Biochemist: The target is an SRPBCC domain-containing protein from an unclassified Thermanaerothrix, possibly just one domain of it. Where does our 63-residue minibinder sit?

Target: MFATIEMSIEMPVYPERVYRAWLDGFELAQITHQPAHIIPQVGGELRLLGGRVVGEFRRLVPYNYLEMTWHVQGEALAPDSQVVIRIEPTCVGSLLRVWHHGVELKRVQDMLQWWENNYLRPLQTYFEDLVGDYIADMSDG

Starting binder: GLEVFFEDDGIYIYDEDGNLLVFLDYDEDTAVSPDVEASYDRETGILIIRFLDTNPIVTLERQ

Backbone model:
């Protein structure tokens, strides 16, 4: 039995900045502390976390939407496993929403933790630190 | 992981340790426990499970 998991996280940067970071393999590698290689176009391959994640972009709408196939080595995901990401503006930055389709029901909590540890928390921390460094520089510190 | 059982009397949702997280009677729209809120739409067969601590959402369709 397969499920869709939905997660969200707020970040203190605008959607354009989040979108560009997700599509820049060098910056994504800094965020996740793992090698990443990304061809940022429809039909382009993504290889994340040192090749443990492999996917292909299916749809890209600049600054707003990413859709890609998503396969993790060692995980029993559905053949149609895919990730959809929407990035929505907020008063103070952006809200990133992630849908992961094709997760085995008995793997849901492990996959939620996997997303938290490998992407959501690292991404949020990266942008919070980036904004904090900017503010500290302005304070003549 | 989760285990979800669609029985004659309702939906049983268990955690990975085999503890019952929540039971949802088919005659109810929603059931709440300390850890989760579950809702089921009988017309679509869509079950939504919301974890109350961090708000991730799990959606599955009854086969």
């Amino acid at each position: 039995m397969f499920a869709t998991i939905e997660m969200s996280i707020e970040m203190p940067v605008y959607p354009e900045r989040v979108y560009r970071a997700w599509l820049d393999g060098f910056e994504l590698a800094q965020i996740t502390h793992q090698p990443a290689h990304i061809i940022p176009q429809v039909g382009g391959e993504l290889r994340l976390l040192g090749g443990r994640v492999v996917g292909e972009f299916r749809r890209l709408v600049p600054y707003n939407y990413l859709e890609m196939t998503w396969h993790v080595q060692g995980e029993a995901l559905a053949p149609d496993s895919q990730v959809v990401i929407r990035i929505e503006p907020t008063c103070v930055g952006s809200l990133l929403r992630v849908w992961h389709h094709g997760v085995e029901l008995k793997r849901v909590q492990d996959m939620l933790q996997w997303w938290e540890n490998n992407y959501l928390r690292p991404l949020q921390t990266y942008f919070e630190d980036l904004v904090g460094d900017y503010i500290a520089d302005m304070s003549d510190g | 992981g989760l285990e979800v059982f669609f029985e004659d009397d309702g939906i049983y949702i268990y955690d990975e340790d085999g503890n019952l997280l929540v039971f949802l009677d088919y005659d109810e729209d929603t059931a709440v426990s300390p850890d989760v809120e579950a809702s089921y739409d009988r017309e679509t067969g869509i079950l939504i499970i919301r974890f109350l601590d961090t708000n991730p959402i799990v959606t599955l369709e009854r086969q």

Structural biologist: Along the target's N-terminal strand, through Met7, and the helical stretch from Leu105 to Leu112. All structures and outcomes here are computed predictions, untested by experiment.

Biochemist: Is the binder substitution Gly1Met worth pursuing?

Structural biologist: Not for binding, which is predicted to be about unchanged. Methionine rests against target Lys106, but the backbone hydrogen bonds from binder Gly1 to Lys106 and binder Leu2 to target Leu105 disappear. Gain and loss may cancel. We keep the starting design as the parent, our best so far.

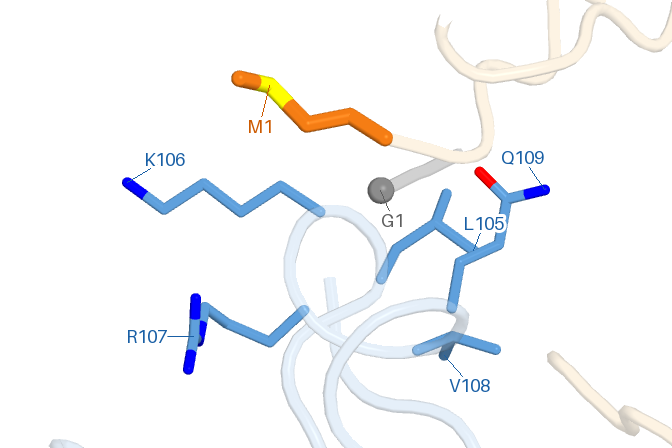
Gly1Met beside target Leu105 to Gln109, with the old side chain gray, the new orange and target residues blue. These views use one predicted model apiece and draw its polar contacts as dashes; the text counts only contacts that most of the models share.

Biochemist: Claim: Val58Phe binds better than the parent. Do you agree?

Structural biologist: No, it is predicted to bind worse. Binder Val58 nestles against target Val108, while the phenylalanine candidate cannot be placed reliably. The ring may be too bulky.

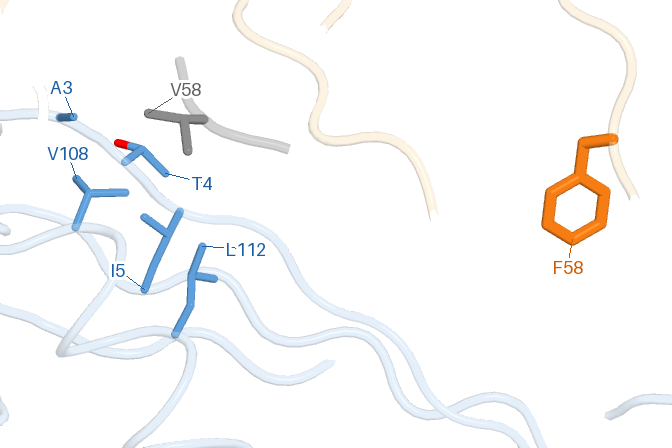
Val58Phe, overlaid on the parent's pose, near target Ile5, Val108 and Leu112.

Biochemist: What affinity change is expected for Val4Glu?

Structural biologist: A decrease. Binder Val4 lies against target Leu105, and with glutamate the binding position becomes uncertain. A charge probably suits that hydrophobic neighbor poorly.

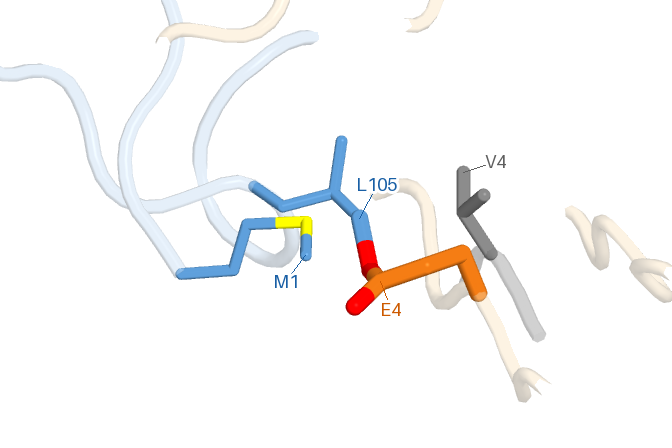
Val4Glu with target Met1 and Leu105.

Biochemist: Does binding go down after Val58Leu?

Structural biologist: Yes, in the prediction. Leucine is hydrophobic too, yet no dependable arrangement emerges. The space beside target Val108 seems to prefer compact, beta-branched valine, which also suits a strand.

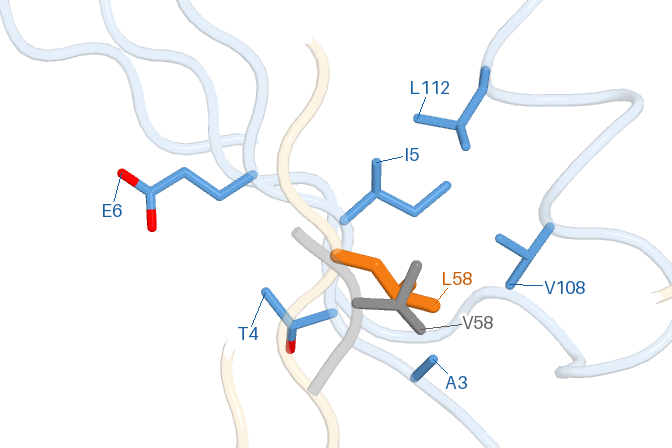
Val58Leu near target Ile5, Val108 and Leu112.

Biochemist: What would Gly1Ser do to target engagement?

Structural biologist: Probably weaken it. The parent's backbone bond to target Lys106 gives way to an uncertain placement. The contacts don't explain why serine fares worse than methionine.

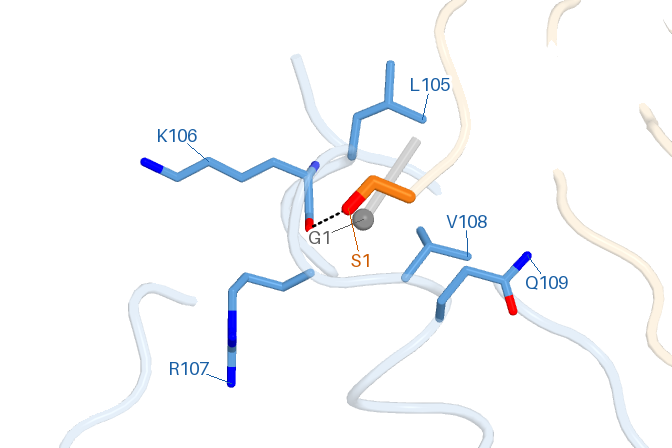
Gly1Ser beside target Leu105 to Gln109.

Biochemist: Is Leu2Met worth pursuing?

Structural biologist: Yes, it is predicted to bind far better, and becomes the parent. Methionine keeps the side-chain contact with target Leu105, although the backbone bonds to Leu105 and Lys106 go. The contacts alone don't explain the gain; perhaps an unbranched, flexible chain fits the helix better.

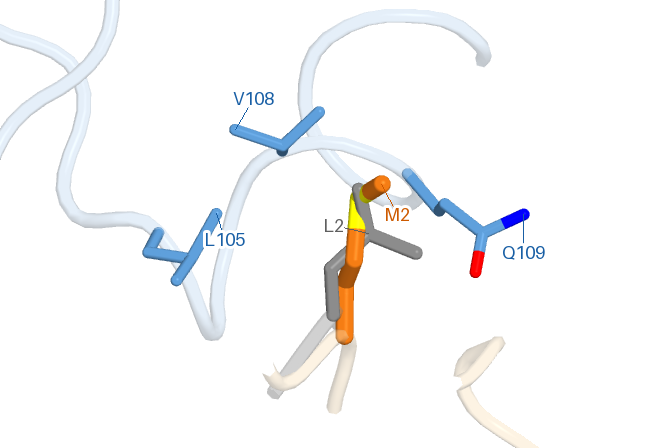
Leu2Met with target Leu105, Val108 and Gln109.

Biochemist: Suppose I claim Ile57Val improves on this parent?

Structural biologist: I disagree; predicted binding is worse. Binder residue 57 keeps its backbone hydrogen bond to target Glu6, but the shorter valine no longer leans on that residue. Isoleucine's extra carbon apparently adds useful contact.

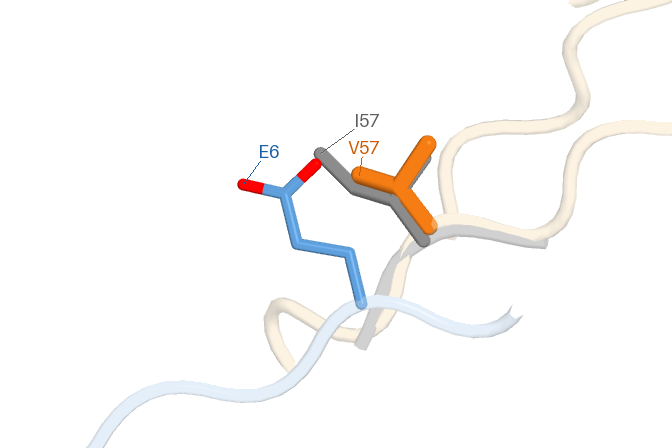
Ile57Val with target Glu6.

Biochemist: How should affinity change with Phe51Thr?

Structural biologist: A large decrease is expected. Binder Phe51 only grazes target Gln109, yet the threonine candidate has no reliable placement. That faint contact hardly explains it; the ring may support the binder's own fold.

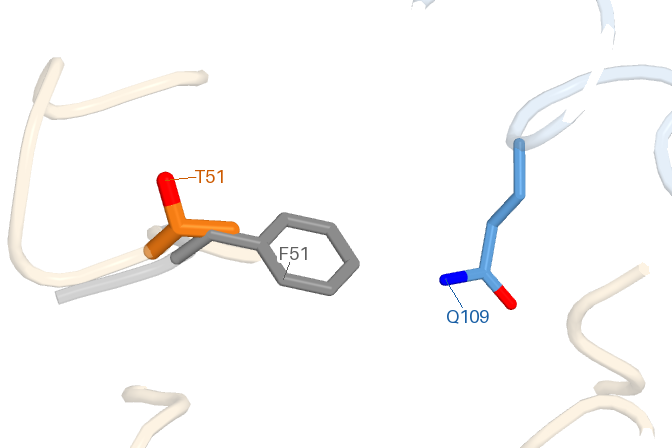
Phe51Thr, overlaid on the parent's pose, near target Gln109.

Biochemist: After Met2Val, does binding fall?

Structural biologist: Yes, predicted binding falls sharply. Methionine lies against target Leu105, whereas valine leaves the complex uncertain. It may be too short to reach the helix well.

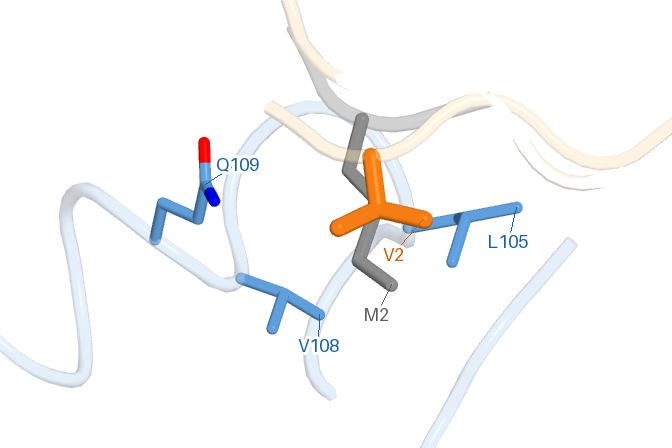
Met2Val with target Leu105, Val108 and Gln109.

Biochemist: What do you predict for Ile57Arg?

Structural biologist: Probably much weaker engagement. Arginine could in principle pair with target Glu6, but no trustworthy arrangement replaces isoleucine's packing and backbone bond. The position seems to value hydrophobic shape over complementary charge.

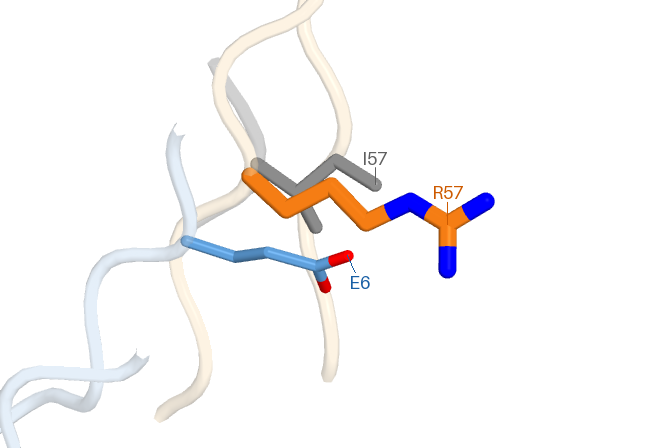
Ile57Arg with target Glu6.

Biochemist: Is Leu60Val worth taking further?

Structural biologist: Yes, it is modelled to bind better and becomes the parent. Leucine touches target Met1 and Ala3, while valine keeps only Met1. Lost contact doesn't explain a gain, though valine's preference for strands may help.

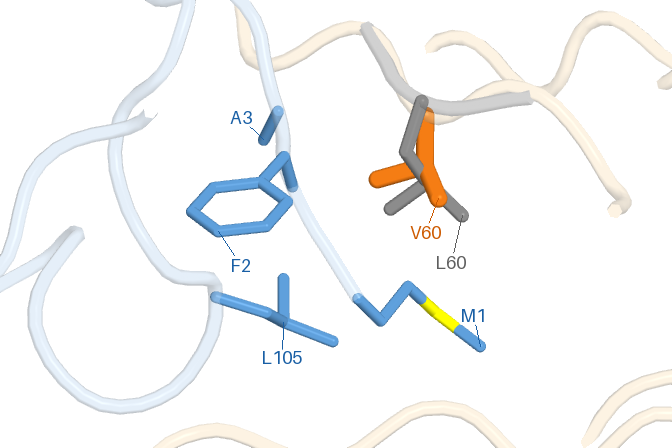
Leu60Val near target Met1, Phe2, Ala3 and Leu105.

Biochemist: Claim: Pro56Ala is a better binder. Agree or disagree?

Structural biologist: Agree, it is predicted to be far better, and we carry it forward. Proline presses against target Leu112, while alanine just brushes Glu6, Met7 and Leu112. Proline constrains the backbone and lacks an amide hydrogen, so removing it may let the binder's strand settle alongside the target's.

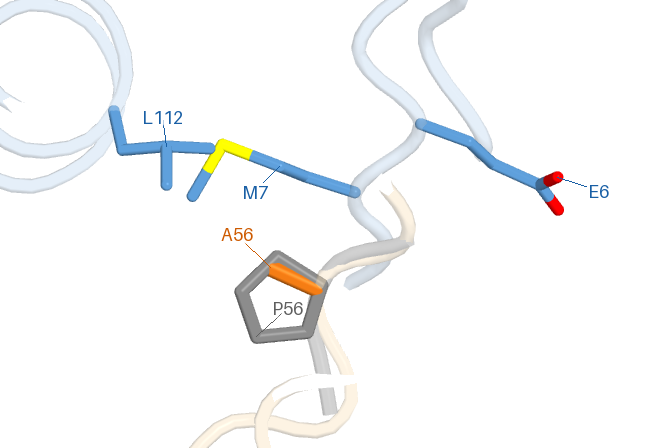
Pro56Ala with target Glu6, Met7 and Leu112.

Biochemist: What affinity change is expected from reverting with Met2Leu?

Structural biologist: A decrease. In this parent, methionine reaches target Leu105, Val108 and Gln109; leucine reaches only Leu105. The backbone bonds to Leu105 and Lys106 return, but binder Glu16 loses its packing and backbone hydrogen bond with Gln109. Broad coverage of the helix seems more valuable than the restored bonds.

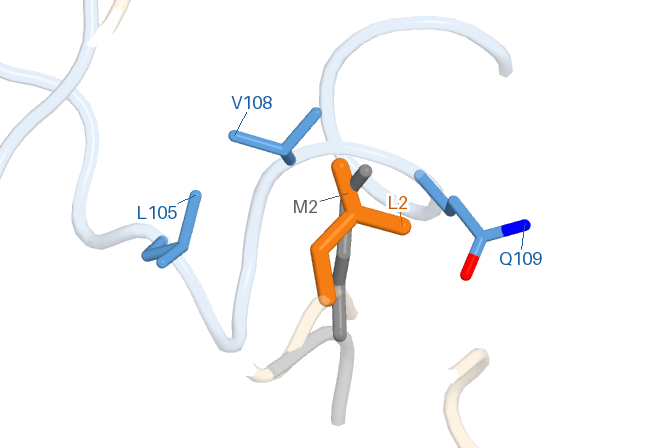
Met2Leu with target Leu105, Val108 and Gln109.

Biochemist: Does binding drop with Glu61Lys?

Structural biologist: No, it is predicted to stay about level, so the parent stands. Glutamate only skims target Phe2, and lysine makes no lasting contact, though binder Val60 gains one with target Ala3. Charge here appears to matter little.

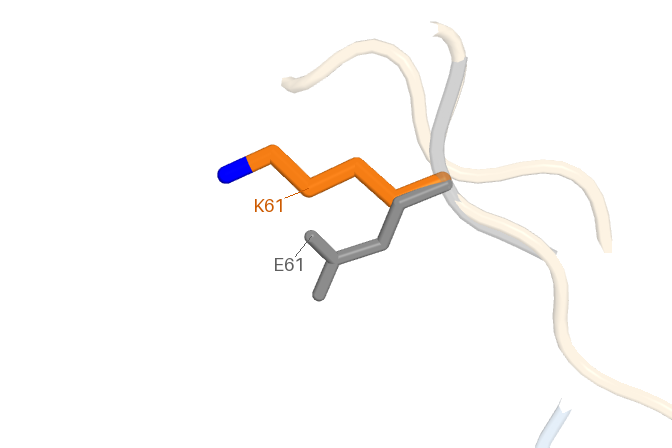
Glu61Lys, with no target residue close enough to draw.

Biochemist: What would Phe51Gln mean for engagement?

Structural biologist: Probably a large loss. The ring now sits against target Leu112, while glutamine makes only glancing contact with Gln109 and Leu112. Binder Met2 also loses target Val108, and binder Glu16 loses its hold on Gln109. As with threonine, a smaller, polar residue seems unable to support the surrounding interface.

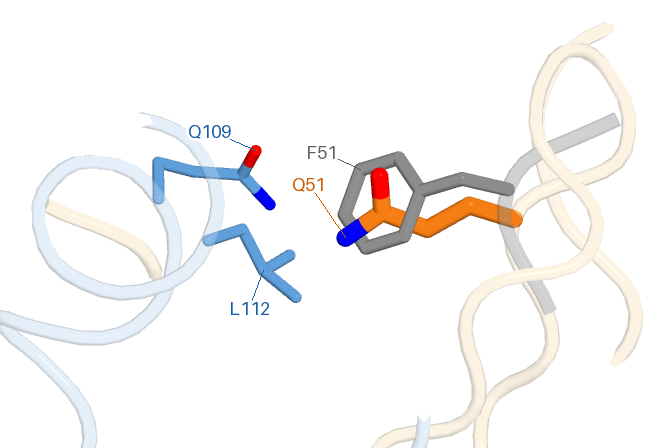
Phe51Gln with target Gln109 and Leu112.

Biochemist: Is Gly1Met worth pursuing in this parent?

Structural biologist: No, here it is predicted to bind worse. Methionine lies against target Lys106, which glycine scarcely meets, so the contacts don't explain the loss. A substitution that is neutral in one parent can be costly in another.

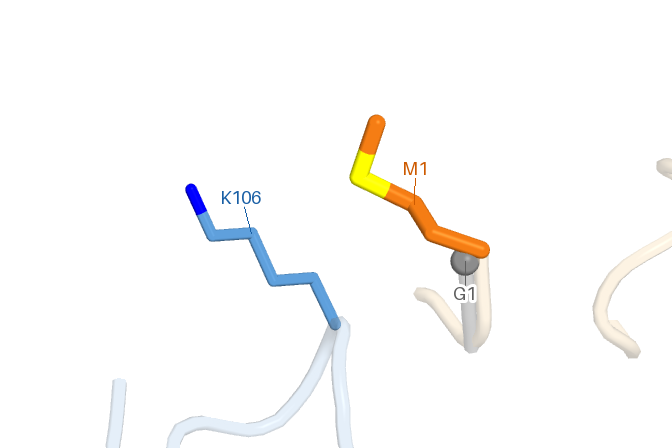
Gly1Met with target Lys106.

Biochemist: Would you agree that Ile13Val binds better?

Structural biologist: No, the prediction is about equal, and we keep isoleucine. Neither side chain holds a contact with the target, and the binder's second strand apparently tolerates the trim.

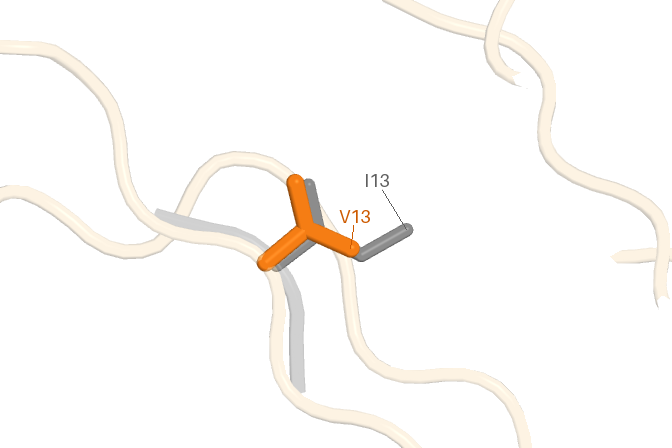
Ile13Val, with no target residue close enough to draw.

Biochemist: Which candidate is best overall?

Structural biologist: The one carrying Leu2Met, Leu60Val and Pro56Ala. It is predicted to bind far better than the starting design, with a confidently modelled interface.

Final binder: GMEVFFEDDGIYIYDEDGNLLVFLDYDEDTAVSPDVEASYDRETGILIIRFLDTNAIVTVERQ

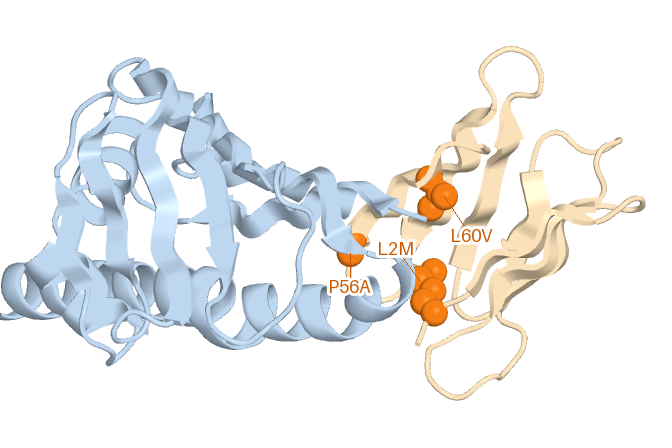
The final complex, with the target pale blue, the binder pale orange and the changed side chains as orange spheres.

Biochemist: So what does this target want from a binder?

Structural biologist: The predictions favor a paired strand beside a hydrophobic face. Binder Ile57 and Thr59 make backbone hydrogen bonds with target Glu6 and Thr4. That binder strand does best with alanine rather than proline at 56, isoleucine at 57, and compact valines at 58 and 60, facing target Val108 and Met1.

Against the helix, they favor long, flexible binder Met2 across target Leu105, Val108 and Gln109, hydrophobic binder Val4 on Leu105, and aromatic binder Phe51 on Leu112. Binder Glu16 also holds target Gln109, although it sits near the like-charged Asp110, and no candidate changes it.

They argue against glutamate at binder position 4, arginine or valine at 57, larger residues at 58, smaller polar ones at 51, and leucine or valine at 2. Neither replacement for Gly1 helps, while the substitutions at 13 and 61 make little predicted difference.